Engineer: The target is a DUF2007 domain-containing protein from Pseudomonadota: MKKLYSSDDHVELQLLKSKLAEEGIICFLKNEAPPAAGEIPPVMAQPELWVIEDQDYAKAMTILQSEMKRLREPRTAWRCPQCGERLEGQFDVCWKCGHSRT

The starting design is an 87-residue minibinder: SRREFMRFLREAKRSLERAMRDLDRFLRSGRVSREKYRQMRRQMERIREALEDIIAAGGGDLAPLLRKFKRISDRLLYVLVFIKRLQ

Predicted structure:
């Protein structure tokens, strides 16, 4: 098992896990929840995303880095050919009708 | 499962609402321009509405609800990552 990524936001990690699952890569999360109230205060450990299979690490890291790059960089806007909605270039799926650009 | 999906949607809504409060704070502190604030705020509000609609319909067929969530999932990831980078 190898660590891919960490974030304070459990939802961010769940979304990334789902994307990796679409590519056939099985991941799990560590450090998902704080201890119950009244227990020893937690160490400020961030939630972490891990691949289960070591041989998947390189592919998983490539996908993750590509996704983060895609989300950061401006790209040419496009119009959904199915419903006409105008979309920013970083999004490949029309939020209105579900059409995928590719 | 349905129970796990509905729990995740409620967590996603809470995370988005935290990000919206952070965006408001970043506007007040000058960390984002007024134009970028309006652009991001509109996207976040649309995502929140979609999450609320899916949660409200949670007693219905699960497959169409998963498809509705899939349509907005990239936008949700984008706004959460955007806010994280401004921290």
């Amino acid at each position: 098992m190898k660590k891919l990524y960490s974030s304070d936001d459990h939802v961010e990690l769940q979304l990334l896990k789902s994307k990796l699952a679409e590519e056939g890569i099985i991941c799990f999360l560590k450090n998902e929840a704080p201890p119950a109230a009244g227990e020893i205060p937690p160490v400020m450990a961030q939630p972490e995303l891990w691949v289960i299979e070591d041989q998947d690490y390189a592919k998983a890291m490539t996908i993750l880095q590509s996704e983060m790059k895609r989300l950061r960089e401006p790209r040419t806007a496009w119009r959904c050919p199915q419903c006409g909605e105008r979309l920013e270039g970083q999004f490949d799926v029309c939020w209105k009708c579900g059409h995928s650009r590719t | 499962s349905r129970r796990e999906f509905m729990r995740f949607l409620r967590e996603a809504k809470r995370s988005l609402e935290r990000a919206m409060r952070d965006l408001d704070r970043f506007l007040r502190s000058g960390r984002v321009s007024r134009e970028k604030y309006r652009q991001m705020r509109r996207q976040m509000e649309r995502i929140r509405e979609a999450l609320e609609d899916i949660i409200a319909a949670g007693g219905g067929d699960l497959a169409p609800l998963l498809r509705k969530f899939k349509r907005i999932s990239d936008r949700l990831l984008y706004v959460l990552v955007f806010i994280k980078r401004l921290q």

How does it sit?

Analyst: All structures and outcomes here are model predictions, untested by experiment. The binder's third helix lies across target Leu15, Leu71 and Phe91. Its first helix covers target Val11, and its second reaches target Glu85, Glu88 and Trp95.

Engineer: With glutamate in place of both Gln43 and Arg46, and lysine in place of Arg75, is the binder predicted to bind less or more avidly?

Analyst: Less avidly. Gln43 loses its hydrogen bond to target Glu88, and Arg46 its salt bridge to target Glu85. Both glutamates face those same acids, so repulsion is the likely cause. Lys75 keeps the contacts with target Phe91 and Trp95.

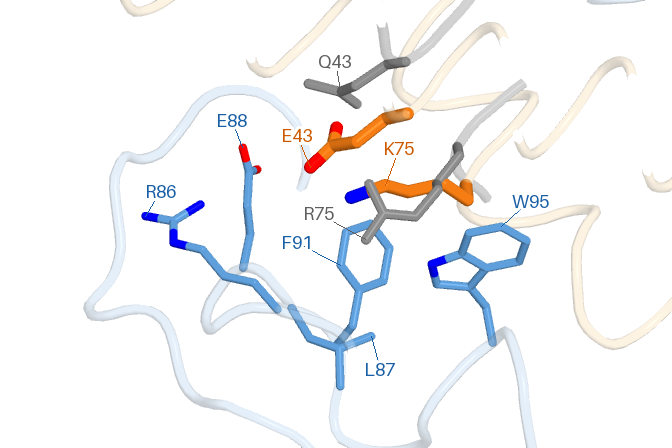
Lys75 and Glu43 near target Glu88, Phe91 and Trp95, with old side chains gray, new ones orange and target residues blue. These views use one predicted model apiece and draw its polar contacts as dashes; the text follows the consensus of the predictions, so the two can differ.

Engineer: Is the candidate with arginine in place of Gln39 and leucine in place of Val81 predicted to bind worse?

Analyst: No, they're comparable. Arg39 adds a salt bridge to target Glu88, and Leu81 trades target Met68 for Tyr5, but binder Leu77 loses some packing. The starting design remains the parent sequence.

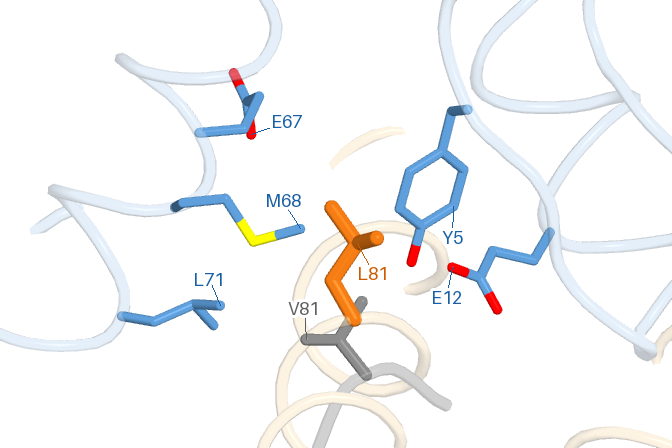
Leucine replacing Val81, with target Tyr5, Glu12 and Met68.

Engineer: What verdict would you give valine in place of Leu76 and tyrosine in place of Leu80?

Analyst: Neutral; predicted binding is flat. Valine still meets target Leu15. The larger tyrosine spreads from target Val11 to Asp9 and Glu12, without evident benefit.

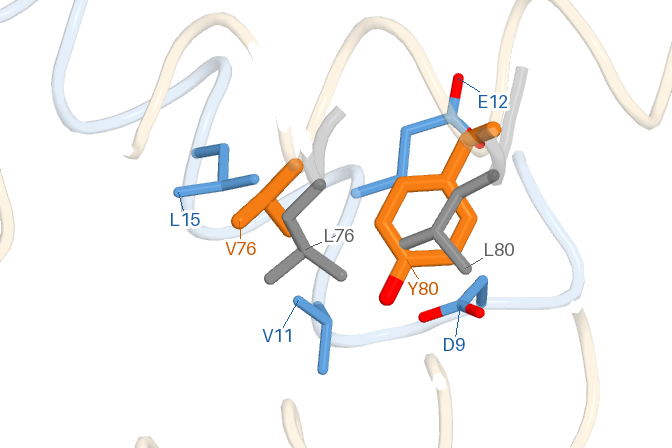
Tyr80 and Val76, with target Asp9, Val11, Glu12 and Leu15.

Engineer: Should we expect less or more avid binding from glutamine in place of Arg46, asparagine in place of Arg75 and leucine in place of Val81?

Analyst: More avid, and this becomes the parent sequence. Gln46 exchanges the salt bridge to target Glu85 for hydrogen bonds to the backbone of Arg86 and Glu88, which binder Arg42 now bridges. The shorter Asn75 keeps target Phe91 but leaves Trp95. Leu81 adds target Tyr5 and Leu64. The backbone bonds may fix the second helix more precisely, though no substitution is isolated.

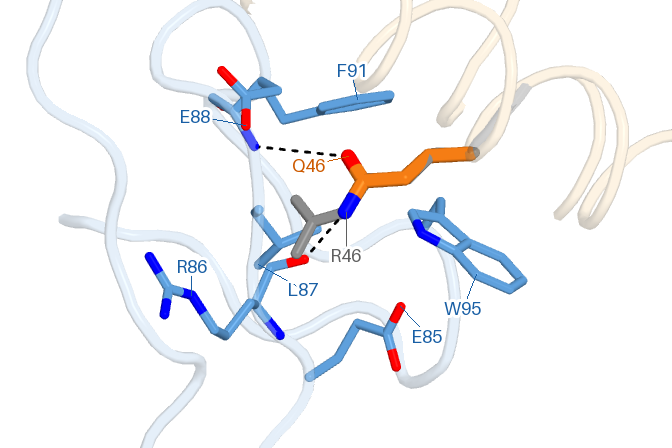
Glutamine replacing Arg46 near target Glu85, Arg86 and Glu88, with the old binder laid onto the new pose.

Engineer: Is predicted binding worse with lysine in place of Phe8, asparagine in place of Arg42 and tyrosine in place of Leu80?

Analyst: Yes, far worse, with no reliable pose. Phe8 covers target Val11, Gln14 and Leu15, a largely hydrophobic patch ill suited to lysine, and asparagine cannot replace Arg42's salt bridge. Tyr80 is tolerated in an earlier candidate, so I suspect the other two.

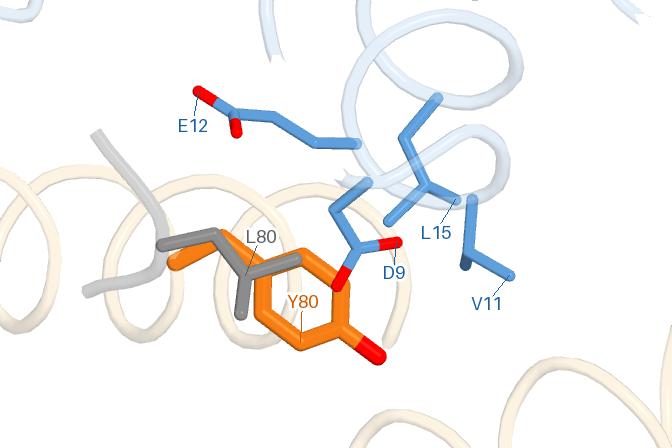
Tyrosine replacing Leu80, with target Asp9, Val11, Glu12 and Leu15.

Engineer: What is the verdict on serine in place of Ala12 and glutamine in place of Met40?

Analyst: Favourable; predicted binding goes up, and both carry forward. Ser12 only grazes target Val11, as alanine does, and Gln40 comes just within reach of target Leu71 and Gln90. Such faint contacts don't explain the gain.

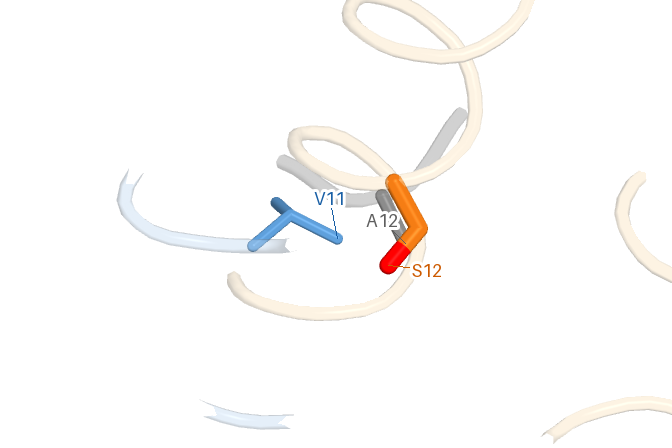
Serine replacing Ala12 beside target Val11.

Engineer: Do methionine in place of Glu11, asparagine in place of Gln46 and arginine in place of Asn75 make modelled binding less or more avid?

Analyst: Far less avid. Met11 gains packing on target His10 and Val11, but the shorter Asn46 loses the backbone bonds to target Arg86 and Glu88. Arg75 also gives up the bond that Asn75 now makes to the target's Gln90 backbone. Those losses probably outweigh the packing.

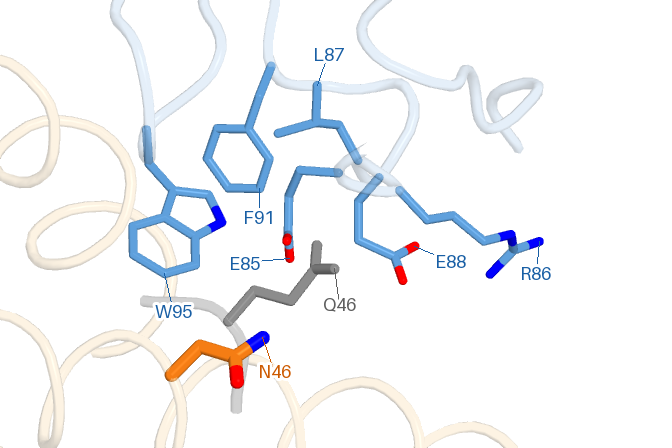
Asparagine replacing Gln46, with target Arg86, Glu88, Phe91 and Trp95.

Engineer: Is the candidate with glutamate in place of Arg71 and alanine in place of Leu76 expected to bind worse?

Analyst: Yes, far worse. Arg71 lies along the target loop from Val93 to Gly98, bonding to the backbone of Trp95 and Lys96. Glutamate cannot donate those hydrogen bonds and touches only Val93. Ala76 hardly reaches target Leu15, so both sites may contribute.

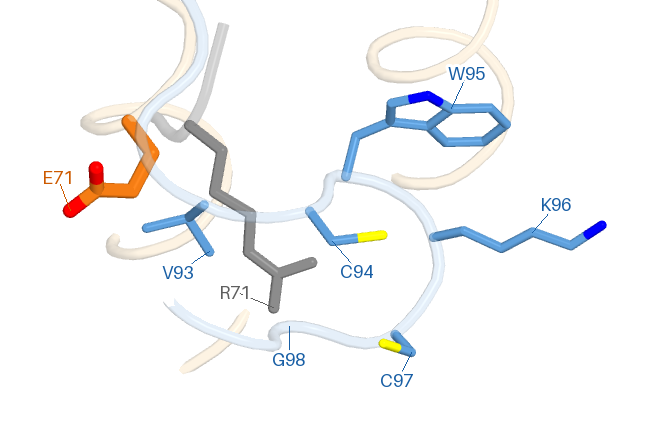
Glutamate replacing Arg71, with the target loop from Val93 to Gly98.

Engineer: How would you judge arginine in place of Glu49 and alanine in place of Tyr78?

Analyst: Favourable; predicted binding rises, making this the parent sequence. Arg49 hardly touches target Trp95 but removes an acid beside target Glu85. Ala78 gives up tyrosine's hydrogen bonds to target Glu67 and Arg70, while binder Gln40 and Val79 settle against target Leu71. Less repulsion, a closer fit or both could account for it.

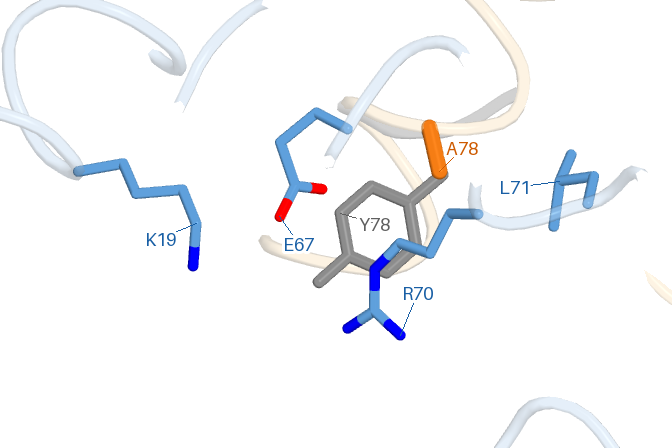
Alanine replacing Tyr78, with target Glu67, Arg70 and Leu71.

Engineer: With glutamate in place of Ile47, tyrosine in place of Lys70 and lysine in place of Leu76, is predicted binding less or more avid?

Analyst: Far less, and no dependable pose emerges. Tyrosine cannot keep Lys70's salt bridge to target Glu22. The other two would put charges near target Phe91 and Leu15, which is plausibly costly.

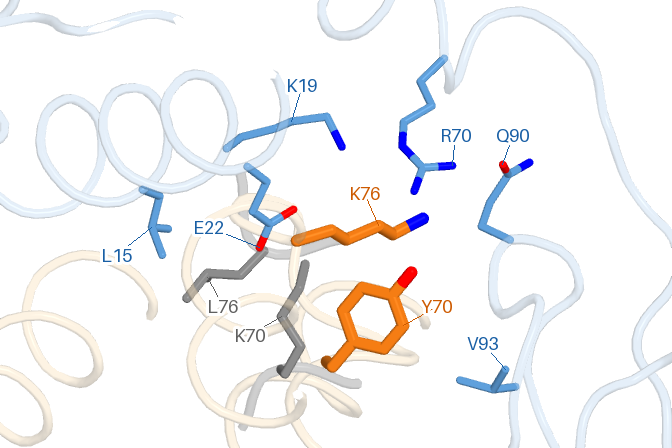
Tyr70 and Lys76 near target Leu15, Lys19 and Glu22, with the variant laid onto the earlier design's pose.

Engineer: Is modelled binding worse with arginine in place of Gln39 and methionine in place of Arg85?

Analyst: No, it's comparable. Position 39 rests on target Pro74 either way. Met85 exchanges a backbone bond to target Met68 for packing there, and removes a positive charge near target Arg72. These effects may cancel.

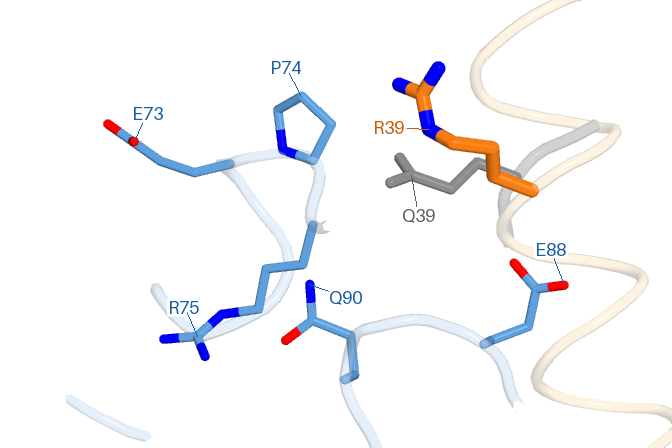
Arginine replacing Gln39, with target Pro74 and Glu88.

Engineer: What verdict goes to aspartate in place of Ser15 and isoleucine in place of Leu80?

Analyst: Strongly unfavourable; predicted binding drops steeply. Ser15's hydrogen bond to target Asp9 gives way to two neighbouring acids, the likelier culprit. Ile80 keeps target Glu12 and adds Val11.

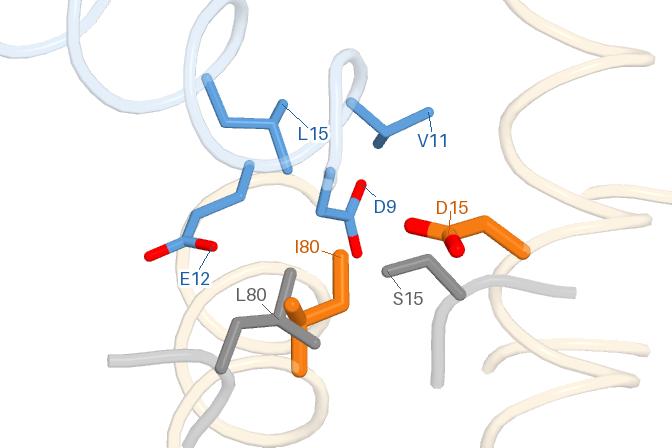
Ile80 and Asp15, with target Asp9, Val11 and Glu12.

Engineer: Should methionine in place of Ile72, asparagine in place of Leu80 and tyrosine in place of Phe82 give less or more avid binding?

Analyst: Less avid, as predicted here. Position 72 shifts from target Trp95 to Phe91, Tyr82 mostly loses target Leu71, and Asn80 stays on target Glu12. Poorer hydrophobic packing may be responsible, along with backbone bonds lost by binder Asn75 and Arg85.

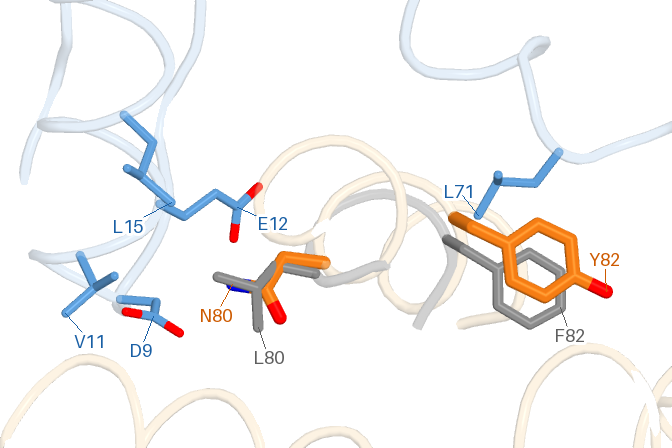
Asn80 and Tyr82, with target Glu12 and Leu71.

Engineer: Is the candidate with glutamate in place of Asp53 and arginine in place of Lys68 predicted to be worse?

Analyst: No, they're comparable. The longer Glu53 keeps target Trp95 and reaches Lys96 for a salt bridge, while Arg68 drifts off Trp95. The parent sequence stands.

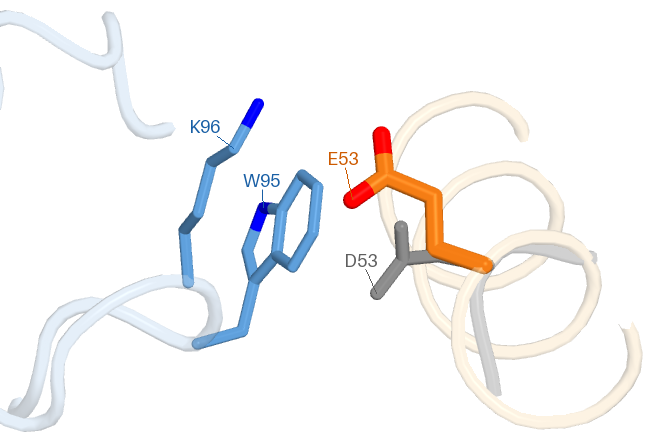
Glutamate replacing Asp53, with target Trp95 and Lys96.

Engineer: Your verdict on isoleucine in place of both Arg42 and Arg85?

Analyst: Unfavourable; predicted binding goes down. Ile42 loses the salt bridge and most contact with target Glu88. Ile85 trades its backbone bond for packing on target Met68, Leu71 and Arg72. Since methionine is tolerated at 85, I suspect position 42, though isoleucine's branching could matter.

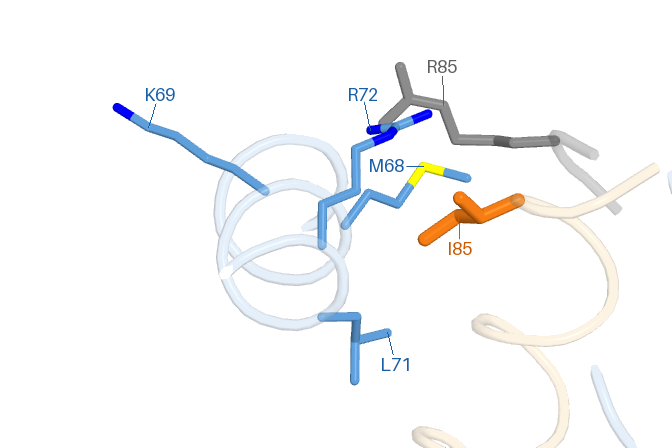
Isoleucine replacing Arg85, with target Met68, Leu71 and Arg72.

Engineer: With alanine in place of Ser12 and lysine in place of Arg42, is predicted binding less or more avid?

Analyst: Equally avid. Position 12 stays marginal beside target Val11. Lys42 still lies against target Glu88 without the salt bridge, so a long, positive side chain may suffice.

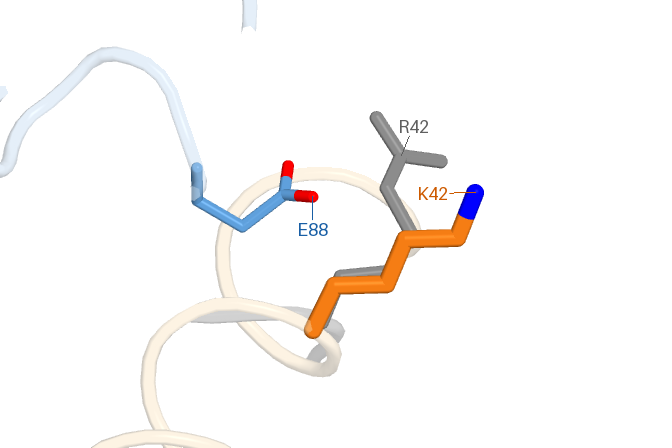
Lysine replacing Arg42 beside target Glu88.

Engineer: Is predicted binding worse with leucine in place of Gln40, aspartate in place of Ile47 and glutamine in place of Asn75?

Analyst: Yes, worse. Leu40 keeps target Leu71, but the longer Gln75 loses the bond to the target's Gln90 backbone, and Asp47 puts a charge near target Phe91. Either could hurt.

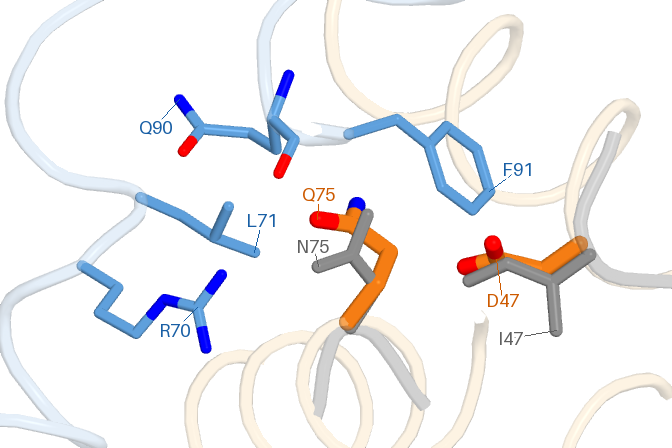
Gln75 and Asp47, with target Gln90 and Phe91.

Engineer: Which design comes out best overall?

Analyst: The one carrying Ser12, Gln40, Gln46, Arg49, Asn75, Ala78 and Leu81. It is predicted to bind far better than the start, with a confidently modelled interface: SRREFMRFLRESKRSLERAMRDLDRFLRSGRVSREKYRQQRRQMEQIRRALEDIIAAGGGDLAPLLRKFKRISDNLLAVLLFIKRLQ

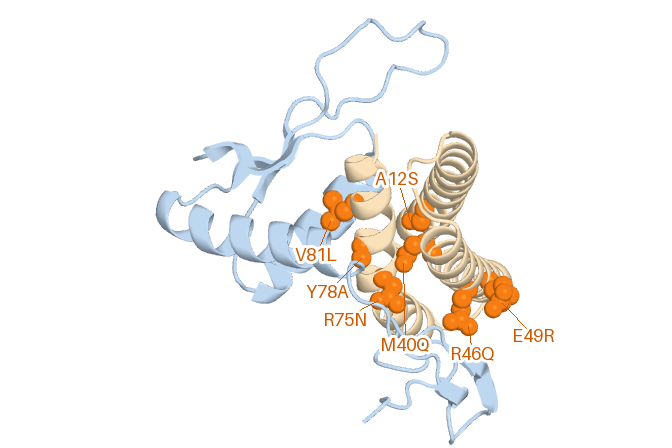
The final complex, with the target pale blue, the binder pale orange and side chains that differ from the start as orange spheres.

Engineer: What does this target want from a binder?

Analyst: The substitutions come in groups, so single-position preferences are inferences. The predictions favour hydrophobic side chains at binder Phe8, Leu76 and Leu77 around target Leu15, Leu81 against Tyr5 and Met68, Phe82 on Leu71, and Ile72 on Trp95. Small Ala78 appears to let the third helix sit close.

They also favour hydrogen-bond donors of the right length: binder Gln46, Asn75 and Arg71 for the target's backbone between Arg86 and Trp95, and Ser15 for Asp9. A long, positive residue at binder position 42 suits target Glu88.

They disfavour acids facing target Asp9, Glu85 or Glu88, charges on the hydrophobic patches, and changes in length that break the backbone bonds at 46 and 75. Extra salt bridges at the rim bring no evident predicted gain.